# Fitting a helical minibinder to coenzyme F420 hydrogenase

This site on coenzyme F420 hydrogenase from Methanobacteriaceae poses a problem of mixed chemistry. Leucine, proline and aromatic side chains lie among hydroxyl groups and carboxylates, spread over loops and helices. A binder must cover the nonpolar surface while compensating any polar groups that it takes out of water.

Target sequence: MTYDAEVLVIGCGNVLFKDDGFGPTTIKEIEEHLDERPLPDNVMTIDAGTSAPHYLFSLPNPMWKKLIILDIADFGGEPGEVRILSRDDVPQGKYQDPHSLSVADPLDLTEAEIVIIACQPEDVSSPYVVYGLSESVKKAMPKAIDMVYEQVEI

Starting binder sequence: NSDTDRQIEELLEMYDEAMEKAKEKLPEFADLIAEVLREQREHLRKYGYGLSEKIRIRYIAFFARELQRIVAALQ

Predicted complex (target, then binder):
Amino acid sequence: MTYDAEVLVIGCGNVLFKDDGFGPTTIKEIEEHLDERPLPDNVMTIDAGTSAPHYLFSLPNPMWKKLIILDIADFGGEPGEVRILSRDDVPQGKYQDPHSLSVADPLDLTEAEIVIIACQPEDVSSPYVVYGLSESVKKAMPKAIDMVYEQVEI
Amino acid sequence: NSDTDRQIEELLEMYDEAMEKAKEKLPEFADLIAEVLREQREHLRKYGYGLSEKIRIRYIAFFARELQRIVAALQ
Repeated sequence: MTYDAEVLVIGCGNVLFKDDGFGPTTIKEIEEHLDERPLPDNVMTIDAGTSAPHYLFSLPNPMWKKLIILDIADFGGEPGEVRILSRDDVPQGKYQDPHSLSVADPLDLTEAEIVIIACQPEDVSSPYVVYGLSESVKKAMPKAIDMVYEQVEI
Repeated sequence: NSDTDRQIEELLEMYDEAMEKAKEKLPEFADLIAEVLREQREHLRKYGYGLSEKIRIRYIAFFARELQRIVAALQ
């Protein structure tokens, strides 16, 4: 599978564990509304789920100029707060969530600009299966989507 | 590398076991869990063996971690 685009918007996380489904859920929302709110032709969306290593490790493409990653992260904010993080922010232990750190591991294989649109979770239910976002994270999704549309233009 | 090949094979078996255990332990969510596990398993099976040693080790570690999160939910 090829990812021949200059800009990738990548939703990461596990929908089985409540707010950890933020990335994939946000991608699905964007894709469902592309008729009303299209993305530029040089942009591809990817629902990576928990398969981010497949998209980032095994198939790096020198065509990629910018990777916009939607994920949760514990940056000490309020639940539902959305913040832009850079590559330098991710591996520094600024996040206490191991899942955010695991996404950081593959990012050093590409020279593309990395922008992480991170949502502070209210509840990551692991090891309990809870499908669906908390209210605070669900309410954050429109802002995260607006940030995607801003980032794909710059 | 035969050691990382064996690690991939072991992980694939653990994915299969987790899918069966989900039917037993969480039948309400079994289809959703199976969809997540199948996606991970198919990516690992299709691409894991062709990666360089350095990348393969990181790939295996990532998938093992993600699988353990789901396995913990099946306890």

The 75-residue binder presents its second and third helices to the target. All structures and outcomes described here are computed predictions, not laboratory measurements. Each variant is made from the running best, initially the starting design, and is compared with it. Substitutions always belong to the binder.

## Leu26Phe, Arg58Leu and Ala72Ser

Together, these substitutions make the design far less likely to bind, by the model, and leave it without a reliable pose. In helix 3, Arg58 hydrogen-bonds to the backbone of target Asp105 and forms a salt bridge with target Asp108. Leucine can do neither. Loop residue Leu26 and helix 3 residue Ala72 only graze the target, so losing the arginine is a plausible cause, though not an isolated one.

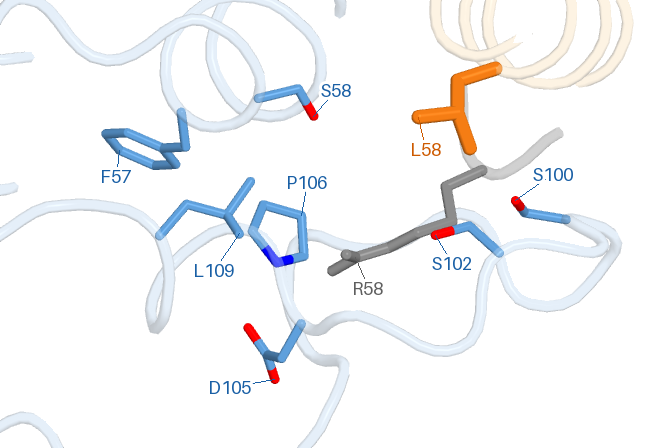
Arg58Leu near target Phe57 and Asp105, with the old side chain gray, the new one orange and target residues blue. Each close-up shows one of several predicted models, with close polar atoms joined by dashes; the description keeps to bonds found in a majority of the models.

## Tyr59Gln and Ala72Ser

The model finds this helix 3 variant far less likely to bind and cannot place it with confidence. Tyr59 originally lies against target Pro53, His54 and Phe57, offering a broad ring that glutamine lacks. That loss may matter more than the change at Ala72, which only brushes target Pro127.

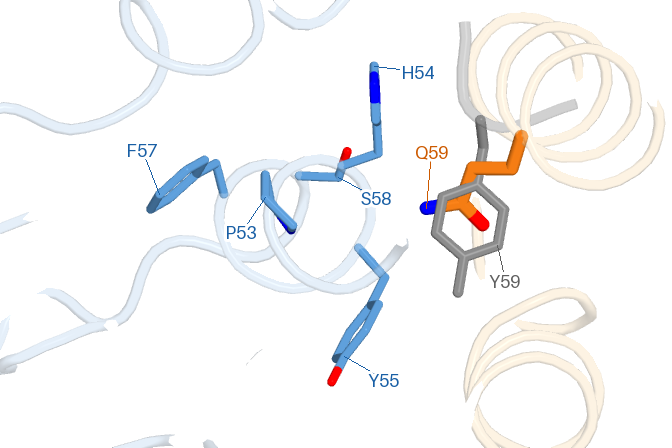
Tyr59Gln beside target Pro53, His54 and Phe57.

## Val36Ile

With Val36Ile in helix 2, binding becomes far more likely, by the model. Both side chains rest on target Leu16, and isoleucine's extra carbon probably fills the space against it better. Elsewhere, binder Leu32 gains target Val15 and binder Tyr59 gains a hydrogen bond to target His54, while binder His43 and Ile70 lose target Ser51 and Phe17, respectively. Val36Ile is carried forward.

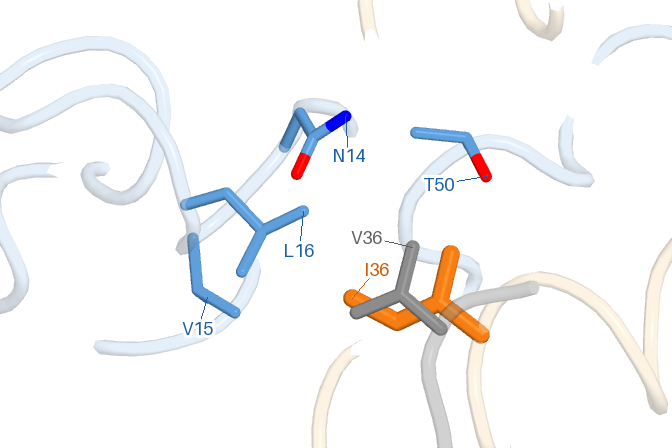
Val36Ile beside target Val15, Leu16 and Thr50.

## His43Arg and Leu51Ser

This pair leaves the design far less likely to bind, by the model. In helix 2, His43 lies against target His54, whereas arginine reaches to the backbone of target Asp47 and Ala48. In the binder's loop, serine gives up Leu51's packing against target Ser58. The pose shifts, and binder Tyr47 and Ile55 lose target His54 and Phe57. The new hydrogen bonds apparently do not repay the lost packing.

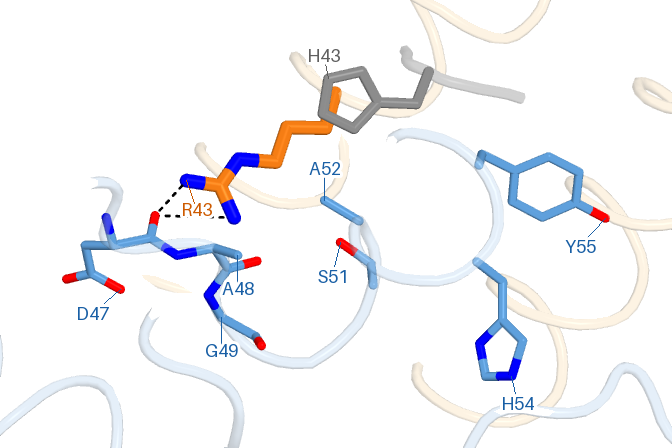
His43Arg near target Asp47, Ala48 and His54.

## Gln40Asn and Arg69Phe

By the model, this variant is more likely to bind. In helix 2, Gln40 hydrogen-bonds to target Thr50, and the shorter asparagine engages both Thr50 and its neighbor Ser51. In helix 3, Arg69's contact with target Phe17 and salt bridge to target Asp20 give way to a phenyl ring against target Pro98. Either the added hydrogen bonding or the ring-on-proline packing could account for the gain. Both substitutions join the running best.

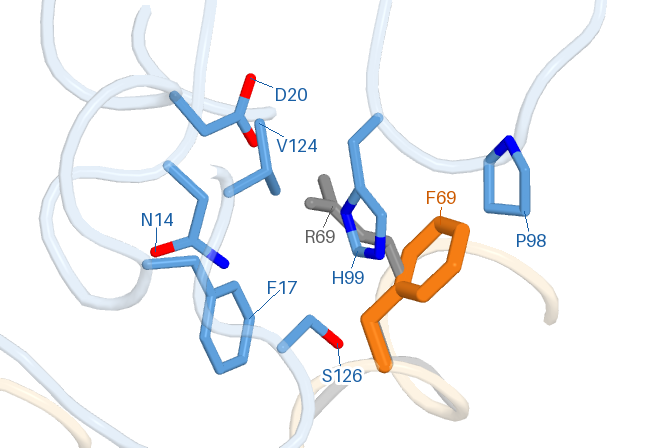
Arg69Phe among target Phe17, Asp20 and Pro98.

## Ile33Tyr, Asn40His and His43Leu

Binding is far less likely, by the model, after these helix 2 substitutions, and no dependable pose emerges. Beforehand, Ile33 touches target Leu16, Asn40 bonds to target Thr50 and Ser51, and His43 both packs against and hydrogen-bonds to target His54. The larger residues at 33 and 40 may crowd the interface, and leucine cannot hydrogen-bond through its side chain, but these effects cannot be separated.

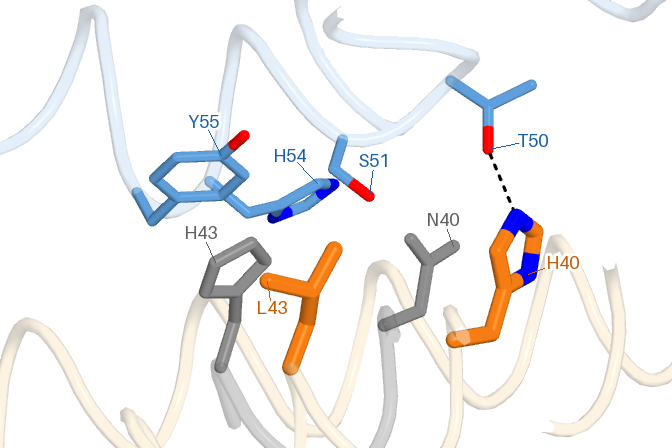
His43Leu and Asn40His near target Thr50, Ser51 and His54.

## Ala64Ser and Phe69Lys

These helix 3 substitutions leave the design about as likely to bind, by the model. Position 64 makes no lasting target contact in either form. Lys69 only skims target Phe17 and Pro98, which suggests that phenylalanine's packing against the proline is dispensable. The running best is unchanged.

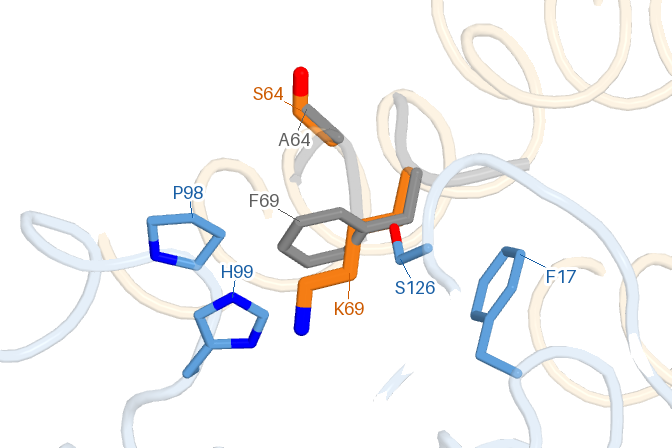
Phe69Lys and Ala64Ser, shown with target Phe17 and Pro98.

## Gln7Arg and Phe69Lys

The model sees little change in the likelihood of binding with this pair. Position 7, in helix 1, stays out of steady contact, while Lys69 now hydrogen-bonds to the backbone of target Pro98. Since lysine again serves as well as phenylalanine, the earlier gain may owe more to Asn40, although no variant tests it alone. Neither substitution is kept.

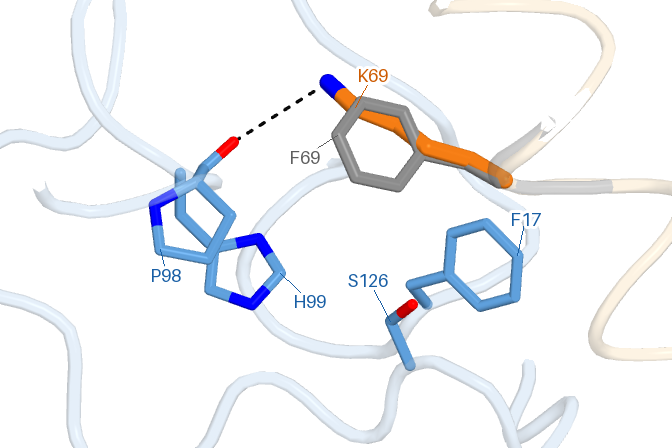
Phe69Lys near target Phe17, Pro98 and His99.

## Met14Ala, His43Phe and Phe62Ala

The design carrying these three substitutions is more likely to bind, by the model. Phe43 gives up histidine's hydrogen bond to target His54 but spreads across target Ser51, His54 and Tyr55. In helix 3, Ala62 keeps target Pro53 and releases target Ser51. Binder Phe63 now settles against target Pro53 and His54, and binder Ile36 reaches target Thr50.

Adding a phenyl ring on one helix while removing one from the next may let the pair seat more closely. Position 14, in helix 1, has no steady target contact. The credit cannot be divided, and all three are carried forward.

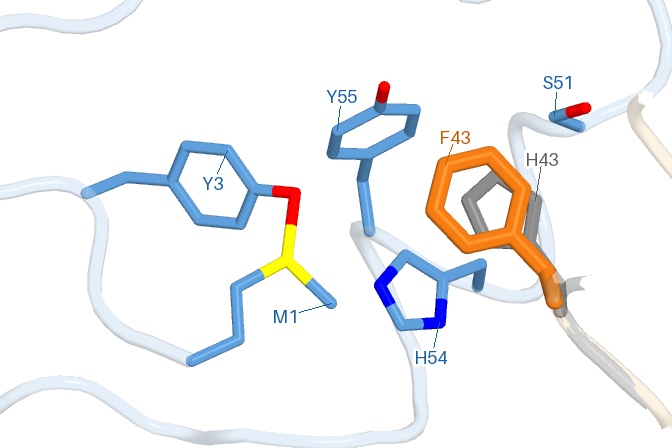
His43Phe beside target Ser51, His54 and Tyr55.

## Glu66Ser

With Glu66Ser in helix 3, the design is about equally likely to bind, by the model. Glutamate lies against target Thr50, which serine scarcely reaches. Binder Ile36 also loses Thr50, and binder Leu51 loses target Ser58, so these contacts appear to contribute little. The running best retains Glu66.

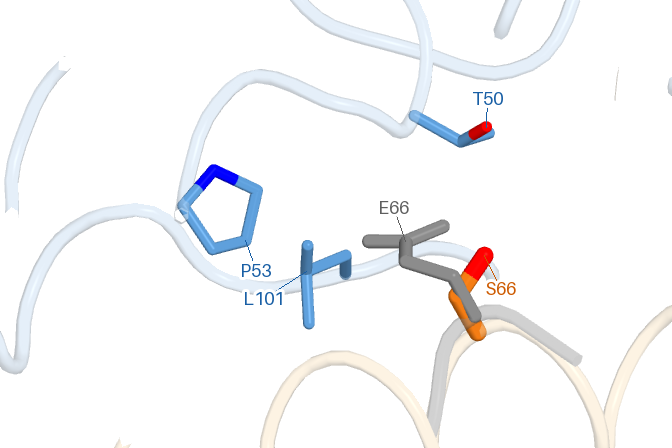
Glu66Ser near target Thr50, Pro53 and Leu101.

## Phe63Thr

Phe63Thr makes binding less likely, by the model. The helix 3 ring covers target Pro53 and His54, whereas threonine only grazes His54. Helix 2 contacts also rearrange: binder Ile36 and Asn40 lose packing against target Thr50, and binder Tyr47 moves from target His54 to Ser58. This single substitution suggests that the ring both covers the target and steadies neighboring contacts.

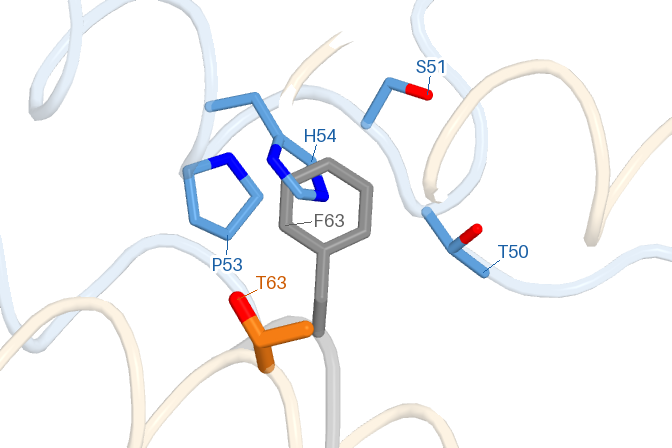
Phe63Thr beside target Pro53 and His54.

## Ile36Trp

Tryptophan at position 36 yields a variant far less likely to bind, by the model, with no trustworthy pose. Ile36 fits against target Leu16 and Thr50, where an indole is probably too bulky. Taken together, valine, isoleucine and tryptophan point to a space that rewards a little more volume but has a firm limit.

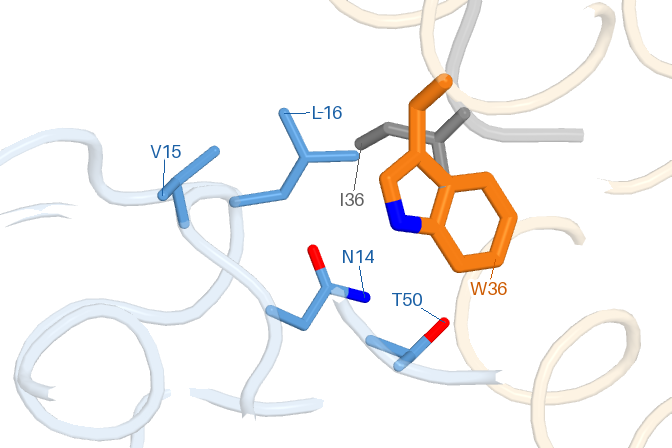
Ile36Trp near target Leu16 and Thr50.

## Glu39Asp and Ala61Phe

By the model, these substitutions make binding far less likely. Glu39, in helix 2, lightly touches target Ser51 and Tyr55, and aspartate still brushes Ser51. Position 61, in helix 3, has no steady target contact before or after. The contacts do not explain the result, though aspartate's weaker preference for helices may contribute.

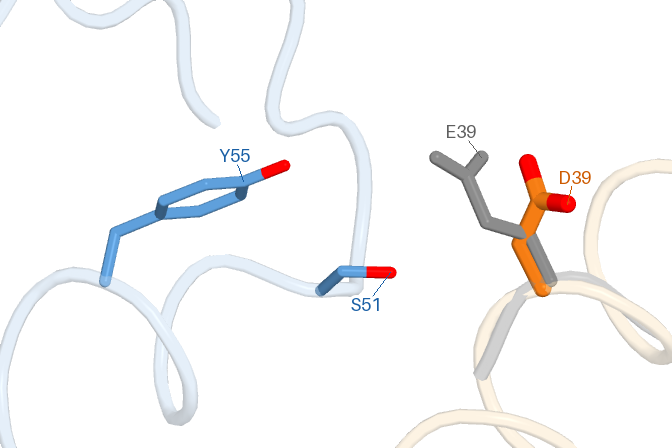
Glu39Asp near target Ser51 and Tyr55.

## Arg65Lys

The likelihood of binding stays about the same with Arg65Lys, by the model. This helix 3 residue trades glancing contacts with target Asp97 and Leu101 for one with target Pro98, and binder Tyr47 gains a hydrogen bond to the backbone of target Met1. A swap that preserves charge at the rim seems to matter little, and Arg65 stays.

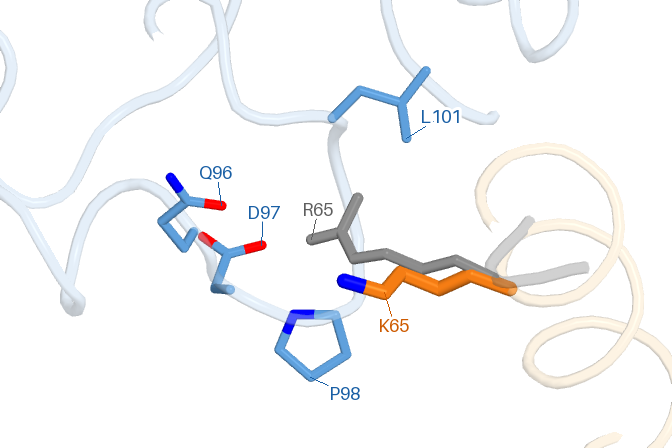
Arg65Lys near target Asp97, Pro98 and Leu101.

## Tyr47Val, Glu66Ser and Phe69Met

This combination is less likely to bind, by the model. In helix 2, Val47 still meets target His54, though with a smaller side chain. Ser66 hardly reaches target Thr50, and Met69 only skims target Phe17 and Pro98, both of which Phe69 covers in the running best. Because Glu66Ser alone is neutral, losing one or both rings is the likelier cause.

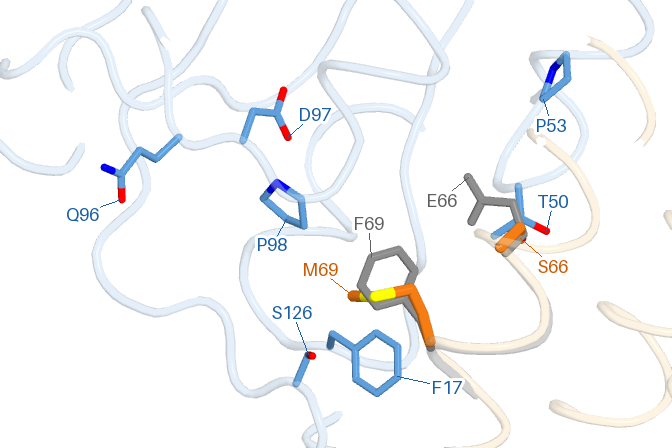
Phe69Met and Glu66Ser with target Phe17, Thr50 and Pro98.

## Arg65Trp, Ile70Met and Ala73Ser

The model rates this helix 3 variant far less likely to bind. Locally, packing grows: Trp65 rests on target Pro98, Met70 touches target Phe17 as well as Leu16, and Ser73 keeps alanine's contact with that phenylalanine. However, binder Arg58 loses its salt bridge to target Asp108, and binder Asn40 and Ala62 lose packing against target Thr50 and Pro53. Added bulk toward one end of the helix may disturb the fit along the rest.

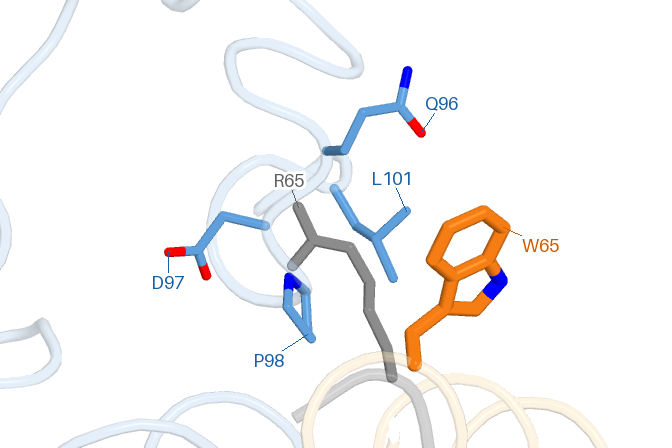
Arg65Trp beside target Asp97, Pro98 and Leu101.

## Tyr59Thr and Ala73Trp

With this pair, the design is far less likely to bind, by the model, and its placement is uncertain. Tyr59 covers target Pro53, His54 and Ser58 and hydrogen-bonds to the histidine, a span too long for threonine. Ala73 already sits against target Phe17, where tryptophan may not fit. Either helix 3 change could be responsible.

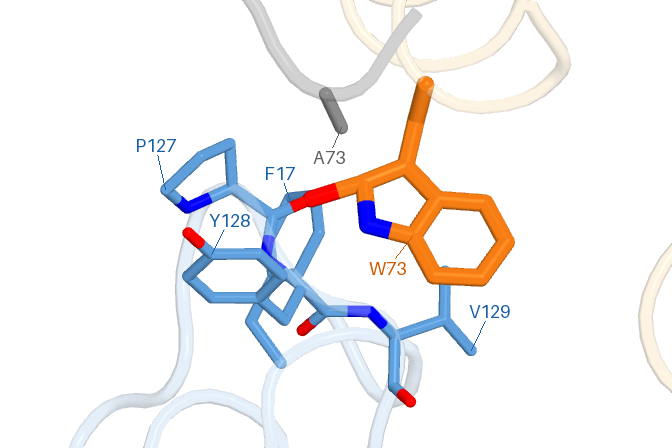
Ala73Trp near target Phe17, Pro127 and Val129.

## Leu26Ala and Leu32Val

Shortening both leucines makes binding far less likely, by the model, and no convincing pose remains. Leu32, in helix 2, nestles against target Val15, Leu16 and Tyr131, while Leu26 merely brushes target Val129. Valine probably falls short of that hydrophobic cluster, although Leu26 could also support the binder's own fold.

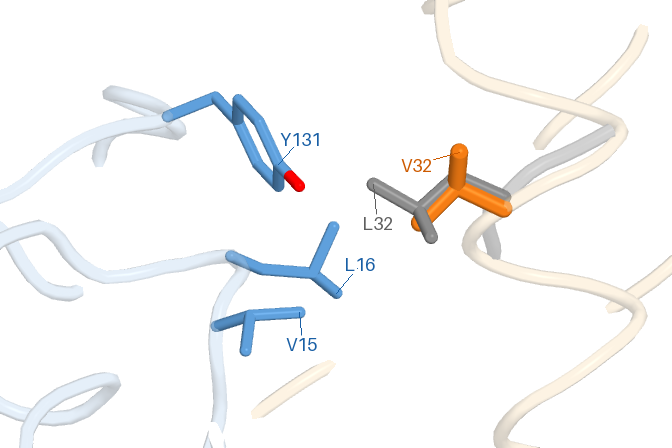
Leu32Val, with the variant laid onto the earlier design's pose, beside target Val15, Leu16 and Tyr131.

## Glu39Leu and Tyr59Gln

This variant is far less likely to bind, by the model. Leu39, like glutamate, makes only glancing contacts. Gln59 loses tyrosine's packing and hydrogen bond, just grazing target His54 and Tyr55. Binder Asn40, Phe43 and Tyr47 also lose packing against target Thr50, Ser51 and His54, respectively. Every variant lacking Tyr59 fares badly, which suggests an anchoring role, though each carries a second substitution.

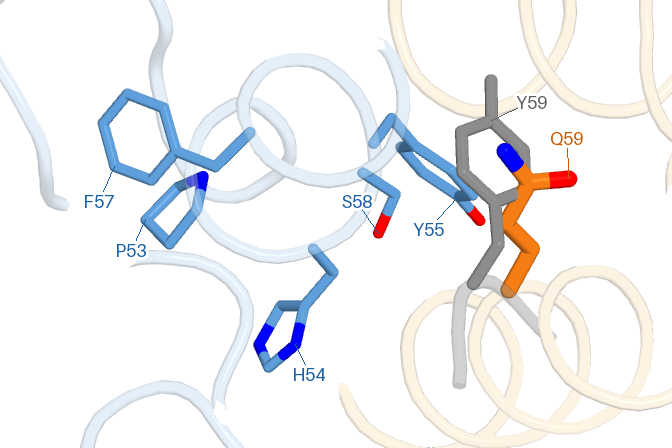
Tyr59Gln among target Pro53, His54, Tyr55 and Ser58.

## The design with Met14Ala, Val36Ile, Gln40Asn, His43Phe, Phe62Ala and Arg69Phe

The overall best carries these six substitutions. By the model, it is far more likely to bind than the starting design, and its interface is predicted with confidence.

Final binder sequence: NSDTDRQIEELLEAYDEAMEKAKEKLPEFADLIAEILRENREFLRKYGYGLSEKIRIRYIAAFARELQFIVAALQ

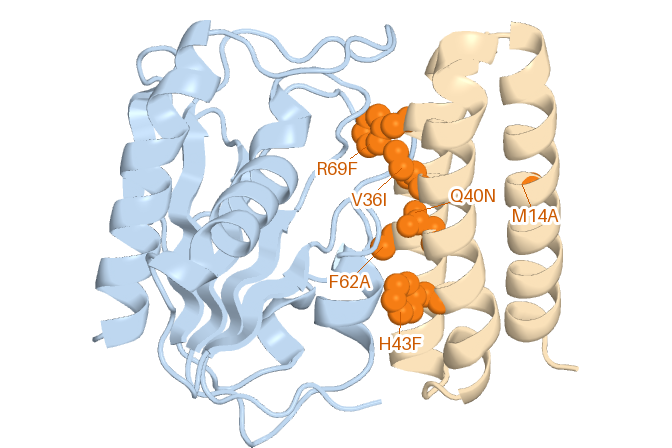
The whole final complex, with the target pale blue, the binder pale orange and side chains that differ from the start as orange spheres.

## What this target wants from a binder

Around target Leu16, the predictions favor closely sized aliphatic side chains on the binder: isoleucine at 36, the clearest single gain, supported by Leu32 and Ile33. Around target Pro53 and His54, they favor aromatic binder residues. Phe63 has direct support, while the evidence for Tyr59, Phe43, Tyr47 and a small neighbor at 62 comes from combined substitutions.

The favored polar contacts join binder Asn40 to target Thr50 and Ser51, and binder Arg58 to target Asp108 and the backbone of Asp105. Binder positions 65 and 69 tolerate lysine, and 66 tolerates serine.

The predictions argue against tryptophan at binder position 36 and threonine at 63 and, less directly, against shortening Leu32, replacing Arg58 or Tyr59, or adding bulk toward the end of helix 3. They favor preserving the fit across the target's Leu16 and Pro53–His54 patches over collecting extra contacts at the rim.